# Designing a minibinder for an alpha/beta fold hydrolase

The surface to be covered on this alpha/beta fold hydrolase from Actinomycetota is a hydrophobic beta strand, flanked by helices and loops and edged with charged residues. The starting 92-residue minibinder pairs a strand with it and lays helices on either side. All structures and outcomes here come from computation, not measurement.

Target sequence: MQPLIEHPLALAGFETRGLELEGDGAPILFLHGFGDSADTWRWVLDLLARENRRALALDMPGFGTCSPLDDDEPILDQLDAFGRAALEYLAHA

Starting binder: MERSLARDLSDSEQARAYVEFKRRLARAAQHLAESGDPVYVAYSDTDDSGADMAESLDPRLRPKIVRVLRARHPDRRGELSRAEVFDEVLGE

The two are predicted to dock like this:
């Protein structure tokens, strides 16, 4: 069973928090809905720790501990950059 | 779930952007998988439409993940402890 590691991350210029499991297989990225945080995934991450799966749950921009969206930039563009950075983070073994 | 009627226009815009973003990210992850670097993407839903949310999720784990999510937000199953949910999901 892998420990759940809570740590800071910088993704696409956002300072955020990751709840991360090191493990085997294709990684799983968990994103919360509007108004929530990465903590919504803790029971699922506990399950996956028992399955030795690689996983990451993130606070999304403007929620949890993640820095806010920039009001001067389109919302969707910023979220897309964040999500792609998250995929790149996980794709690097 | 929260509601704030007349003054949620900005929040509604963000909420819609989050929905569209998640759809685009799921597509990006699918293309990544086709290129040999699979990453499954799952996102929370306050409804029990977890099958839709877990669309690109690992099929071997999807039923277990959906069951855990429902146990957190259930009609009746919210009375189960975390250990009881895991006993049910993992089959001991």
């Amino acid at each position: 069973m892998q420990p759940l590691i809570e740590h800071p991350l910088a993704l696409a210029g956002f300072e955020t928090r990751g709840l991360e499991l090191e493990g085997d297989g294709a990684p799983i990225l968990f994103l919360h809905g509007f108004g929530d945080s990465a903590d919504t995934w803790r029971w699922v991450l506990d399950l996956l720790a028992r399955e030795n799966r690689r996983a990451l749950a993130l606070d999304m921009p403007g929620f949890g501990t993640c820095s806010p969206l920039d009001d001067d930039e389109p919302i969707l563009d910023q979220l897309d950059a964040f999500g792609r950075a998250a995929l790149e983070y996980l794709a690097h073994a | 779930m929260e509601r704030s009627l007349a003054r949620d226009l900005s929040d509604s815009e963000q909420a819609r952007a989050y929905v569209e973003f998640k759809r685009r990210l799921a597509r990006a992850a699918q293309h990544l998988a086709e290129s040999g670097d699979p990453v499954y993407v799952a996102y929370s839903d306050t409804d029990d439409s977890g099958a839709d949310m877990a669309e690109s999720l690992d099929p071997r784990l999807r039923p277990k993940i959906v069951r855990v999510l429902r146990a957190r937000h259930p009609d009746r199953r919210g009375e189960l402890s975390r250990a009881e949910v895991f006993d049910e999901v993992l089959g001991e």

Each mutant is made from the current lead, initially the starting binder, and compared with it. Substitutions are always in the binder.

## 1. Y18W/L25R/V39M

How does Y18W/L25R/V39M, in helix 1 and the following loop, fare?

Result: It ranks far worse. Originally, Y18 touches target M60, F63 and L79, while L25 and V39 meet target L87. The mutant cannot be placed reliably, so its contacts are unknown. Charge or extra bulk may disrupt this nonpolar patch.

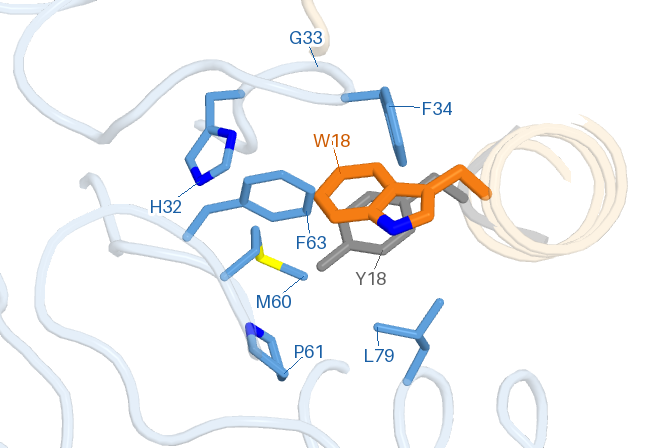
Y18W near target M60 and F63, with the old side chain gray, the new one orange and target residues blue. Throughout, dashed lines are the polar contacts of just the one model drawn; the discussion ignores those that don't recur across predictions.

## 2. L25V/S44Q/D75L

What happens with L25V/S44Q/D75L, in helix 1 and two loops?

Result: The mutant ranks better and becomes the current lead. V25 keeps target L87, and Q44 keeps the backbone hydrogen bond to target L31. Where D75 had no steady partner, L75 reaches target W43. Leucine against an aromatic ring is a plausible gain, though its effect is not isolated.

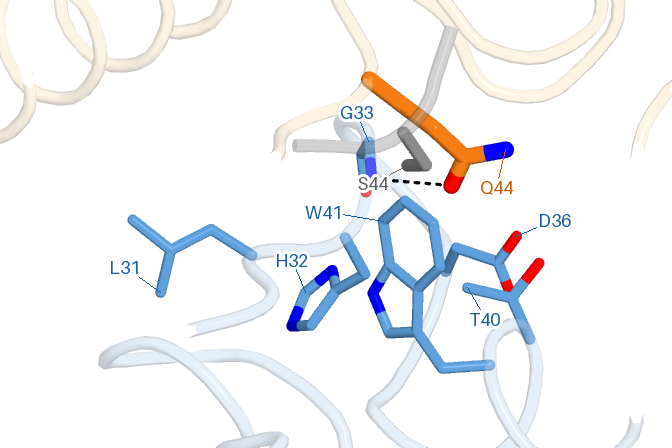
S44Q beside target L31, G33 and W41.

## 3. V39F/Y43L/L69M

Where does V39F/Y43L/L69M, spanning the strand region and helix 3, rank?

Result: It ranks worse. F39 trades target A91 for L29, while L43 and M69 keep their predecessors' partners. Elsewhere, binder R3 loses its salt bridge to target D77. The local contacts offer no clear explanation.

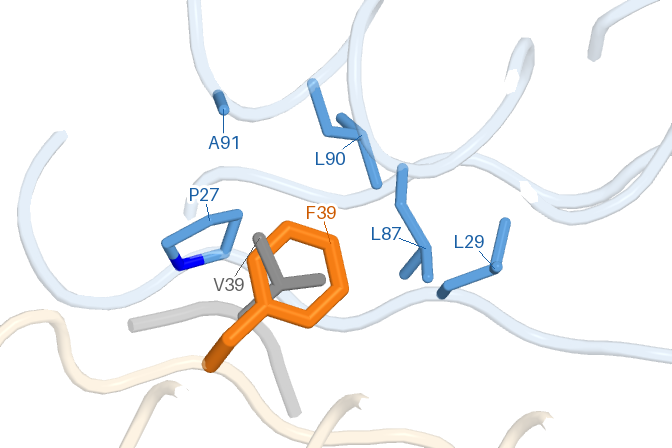
V39F among target P27, L29, L87 and L90.

## 4. L5R/A6V/E92N

What does L5R/A6V/E92N do at the binder's ends?

Result: Ranking better, it takes over as the current lead. A6 touched only target L69; V6 also reaches D71 and I75 and forms backbone hydrogen bonds with target D71 and E73. R5 lies against target D72 and E73, whose acidity should suit arginine. N92 has no steady contact, so the gain probably comes from the N-terminal loop.

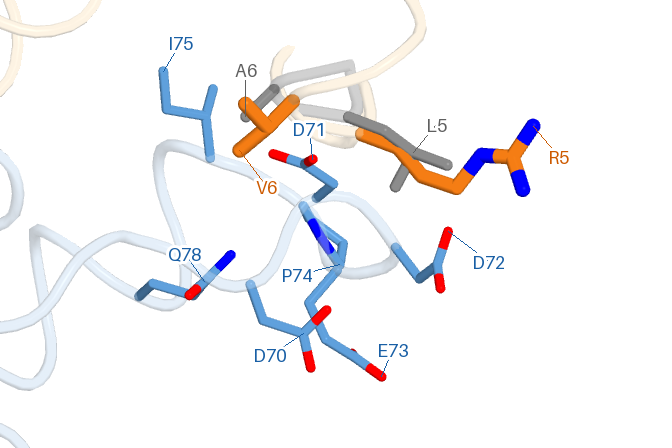
A6V and L5R along target D71, D72, E73 and I75.

## 5. Y40L/A71F

How does Y40L/A71F, in the strand and helix 3, compare?

Result: It ranks about the same and is not kept. L40 loses target A26 but retains contact with I28 and backbone pairing with P27 and L29, suggesting that the tyrosine ring is dispensable. F71 gains target W41 without a net benefit.

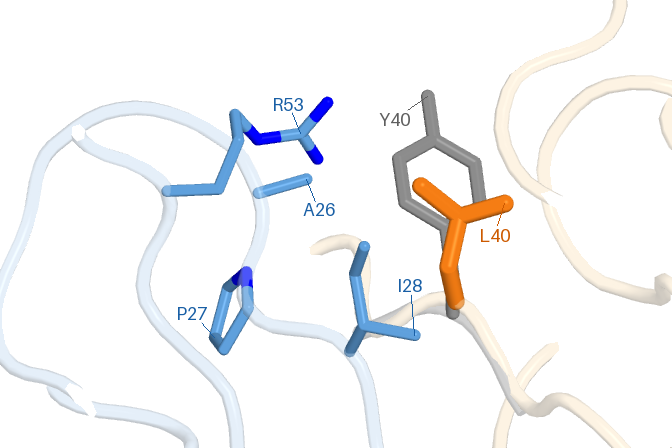
Y40L beside target A26, P27 and I28.

## 6. V6I/E20P/Y40S

What follows from V6I/E20P/Y40S?

Result: This mutant ranks worse. I6 loses the backbone bond to target E73, and P20 only grazes target L76, on which E20 rested. S40 preserves strand pairing. Proline lacks a backbone amide hydrogen and may disturb helix 1, though any of the substitutions could contribute.

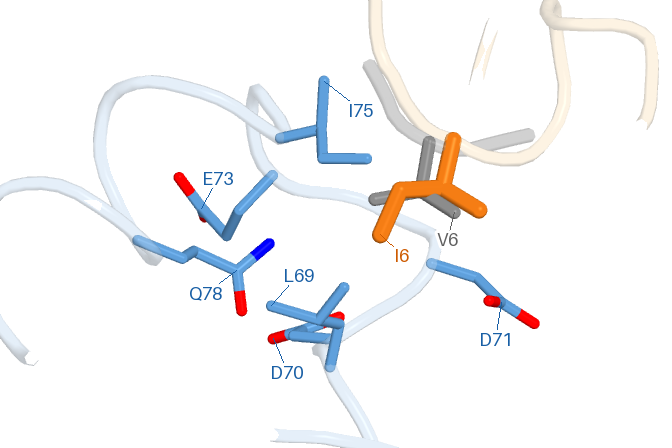
V6I near target L69, D71, E73 and I75.

## 7. F21L/A71F/R72Y

How does the design respond to F21L/A71F/R72Y in helices 1 and 3?

Result: It ranks worse. F21 spans target L31, M60, L79 and G83, whereas L21 reaches only M60 and L79. F71 finds no steady partner, and Y72 adds a hydrogen bond to target T40. An underfilled hydrophobic pocket at position 21 is a likely cost.

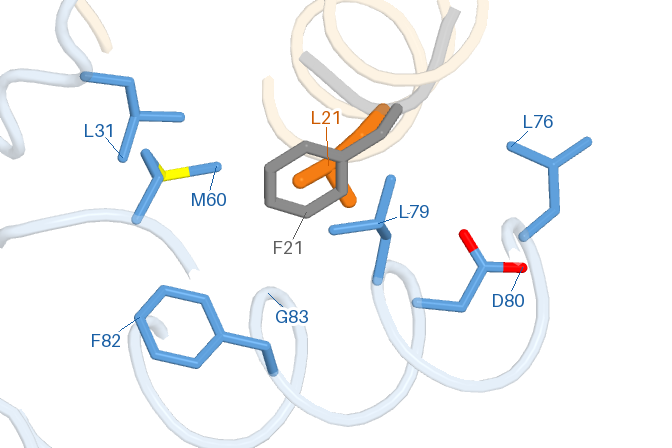
F21L among target L31, M60, L79 and G83.

## 8. Y18M/D58P

What is the effect of Y18M/D58P, in helix 1 and the loop before helix 3?

Result: The pair ranks better and gives the new current lead. M18 gives up tyrosine's hydrogen bond to target P61 and contacts with L69 and L79, but keeps M60 and F63 and gains G33 and F34. D58 only brushed target R53; P58 rests against both R53 and I28. Either flexible methionine or nonpolar proline could improve the fit.

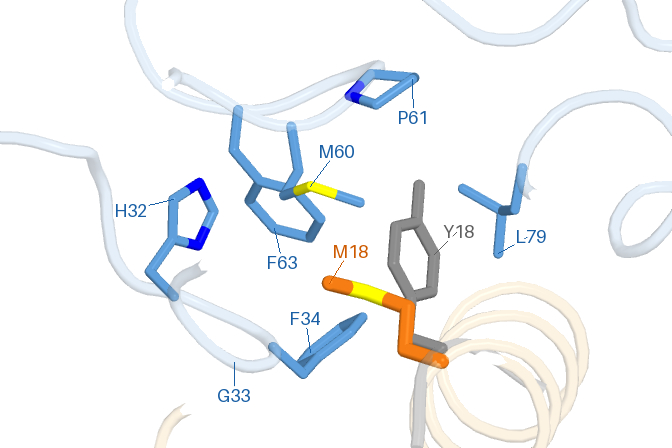
Y18M beside target G33, F34, M60 and F63.

## 9. A28E/Y43I/I65V

How does A28E/Y43I/I65V, across helix 1, the strand and helix 3, perform?

Result: It ranks far worse, and the binder shifts position. E28 gains a salt bridge to target R84, but I43 only skims target L31, where Y43 sat against L31 and G33. V65 loses I65's contact with target V44. Lost packing seems to outweigh the new charge pair.

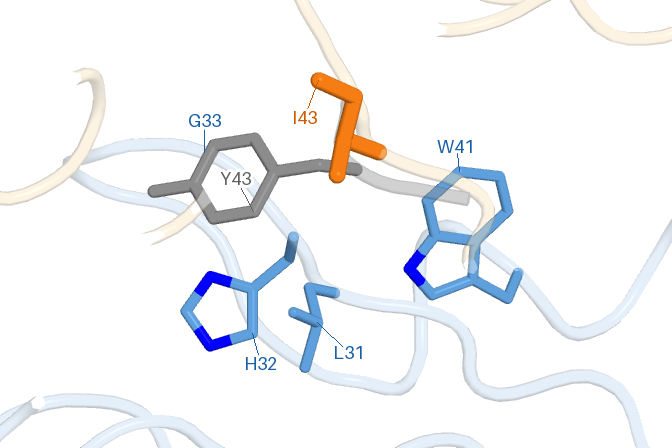
Y43I near target L31, G33 and W41.

## 10. M1L/E34D/I65V

What comes of M1L/E34D/I65V?

Result: The design ranks far worse. L1 makes only glancing contact, position 34 has no steady partner before or after, and V65 still meets target V44. These contacts do not explain so large a drop. I65V is suspect because mutant 9 shares it, but it is not tested alone.

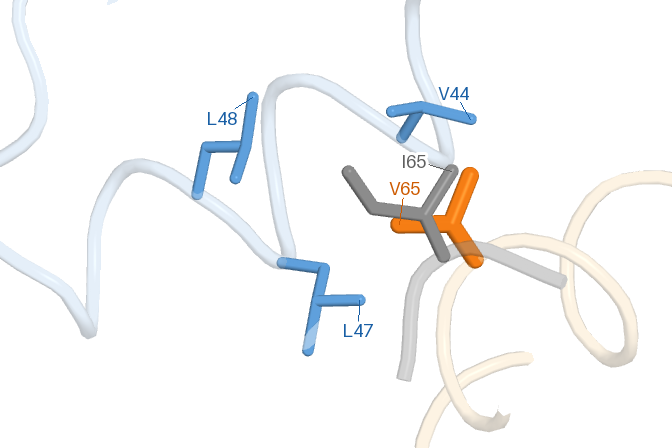
I65V facing target V44, L47 and L48.

## 11. V39P/R72N/F86R

Where does V39P/R72N/F86R leave the design?

Result: It ranks worse. Just before the strand, P39 loses target L90. N72 keeps a hydrogen bond to the backbone of target T40 but loses the one to its side chain. R86, in helix 4, hardly reaches the target. The losses at positions 39 and 72 may both matter.

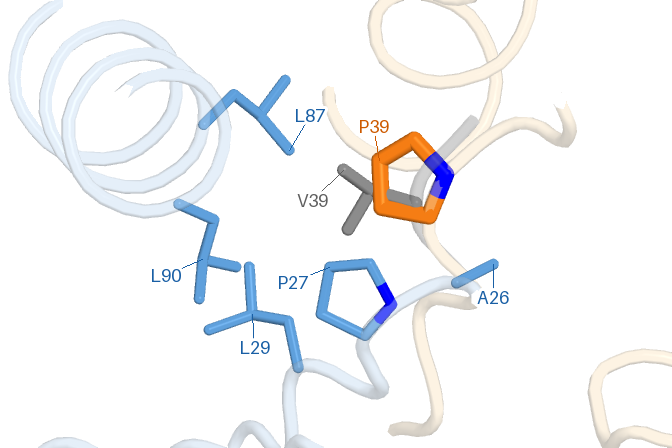
V39P near target P27, L87 and L90.

## 12. V39P/Y40R/M53P

How does V39P/Y40R/M53P compare with the current lead?

Result: This combination ranks far worse, with a shifted pose. P39 again loses target L90, and R40 loses target A26. In helix 2, P53 abandons methionine's contact with target W41. Proline there may both remove packing and distort the helix.

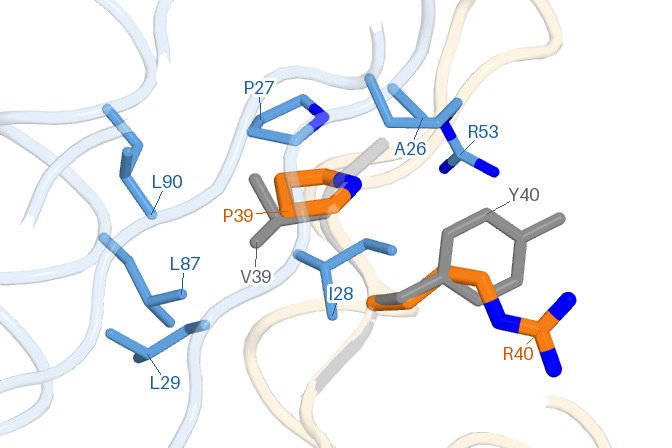
Y40R and V39P near target A26, P27, I28 and L90.

## 13. M18Q/Y40R/R72N

What does M18Q/Y40R/R72N yield?

Result: The mutant ranks worse. Q18 hydrogen-bonds to the backbone of target F34 but loses M60 and F63, nonpolar partners that probably suit methionine better. R40 brings a like charge close to target R53, and N72 again loses the bond to target T40's side chain.

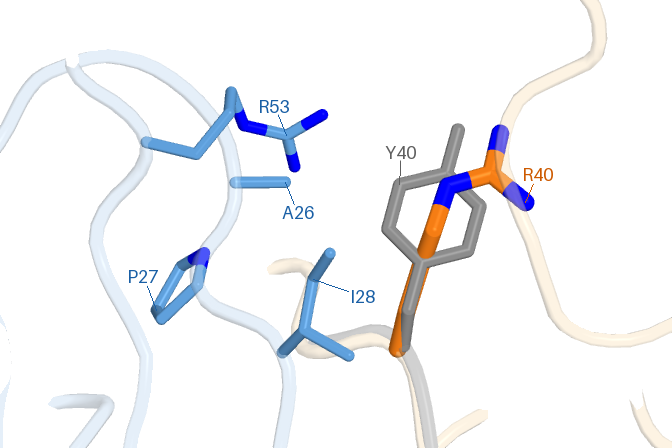
Y40R beside target I28 and R53.

## 14. E20Y/F21N/D37I

How does E20Y/F21N/D37I, in helix 1 and the following loop, rank?

Result: It ranks worse. N21 hydrogen-bonds to target L79 and D80 but loses L31, M60 and G83. Y20 only grazes target L76, and I37 keeps target A91. As in mutant 7, losing the phenyl ring plausibly leaves the pocket underfilled.

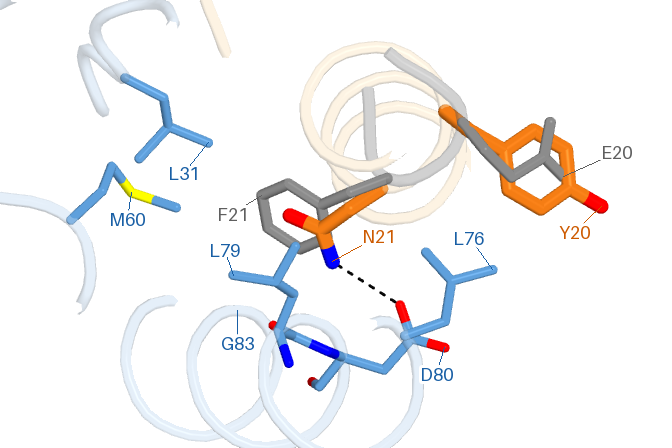
F21N and E20Y near target L31, M60, L76 and D80.

## 15. S4V/Y40R

What changes with S4V/Y40R?

Result: The pair ranks worse. In the N-terminal loop, V4 gains a backbone bond to target I75, while R40 keeps strand pairing but loses target A26. Every mutant carrying Y40R falls behind, suggesting that arginine is poorly suited near target I28 and R53.

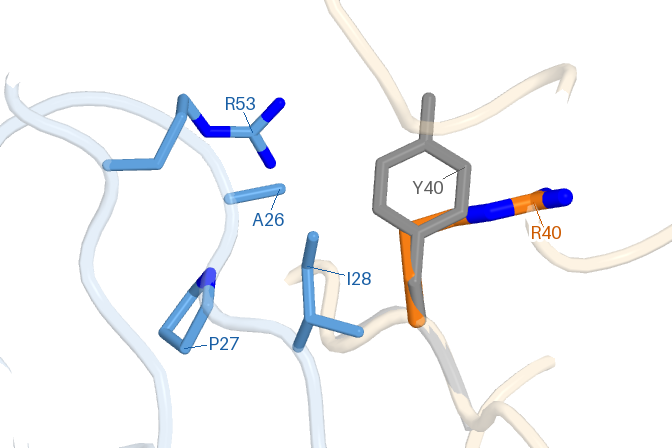
Y40R near target A26, I28 and R53.

## 16. R27A/L69Q

How does R27A/L69Q, in helices 1 and 3, fare?

Result: It ranks far worse, and the binder moves on the target. Position 27 has no steady contact in either form, while Q69 loses leucine's contact with target V44. A polar amide on this hydrophobic face may unseat helix 3, although R27A could also affect the binder's fold.

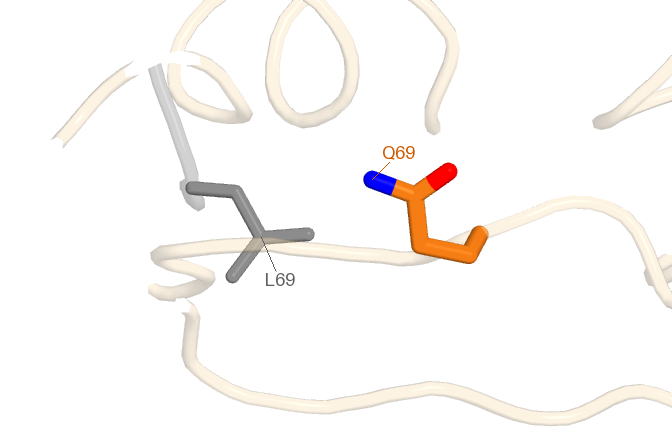
L69Q, with the old binder laid onto the new pose and no target residue close enough to draw.

## The best design and what the target wants

Mutant 8 is the best overall and ranks far better than the start, with a confidently predicted interface. It carries L5R/A6V/Y18M/L25V/S44Q/D58P/D75L/E92N.

Final binder: MERSRVRDLSDSEQARAMVEFKRRVARAAQHLAESGDPVYVAYQDTDDSGADMAESLPPRLRPKIVRVLRARHPLRRGELSRAEVFDEVLGN

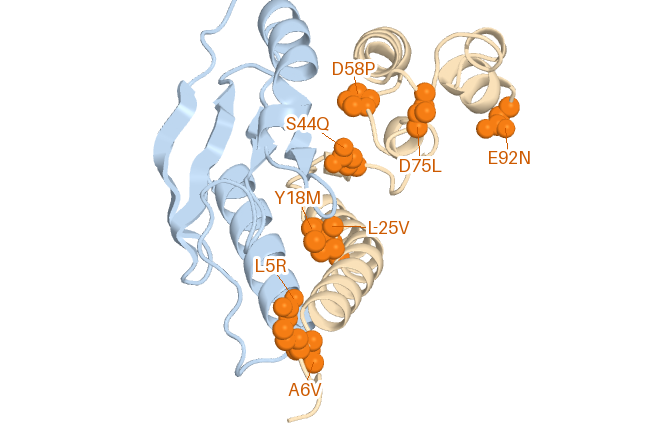
The final complex, with the target pale blue, the binder pale orange and side chains that differ from the start as orange spheres.

The predictions favor a paired strand with hydrophobic packing on both sides. Binder Y40, A42 and Q44 make backbone hydrogen bonds along target P27, L29 and L31. Valine at 39, tyrosine at 43 and proline at 58 add nearby packing, and position 40 appears to accept tyrosine or leucine.

On helix 1, the favored side chains are flexible methionine at 18 against target F34, M60 and F63, aromatic phenylalanine at 21 against target L31, M60 and L79, and compact valine at 25 against target L87. On helix 3, they are isoleucine at 65 and leucine at 69 over target V44, with arginine at 72 reaching target T40 and W43. Binder R24 and K64 add salt bridges to target D80 and E51. The N-terminal contacts come and go, so they seem less dependable.

The predictions disfavor shrinking positions 21, 43 or 65, placing glutamine at 18 or 69, putting arginine at 25 or 40, and introducing proline at 39 or within helices. Because the substitutions come in groups, each preference is an inference, but new polar bonds repeatedly fail to make up for lost hydrophobic packing.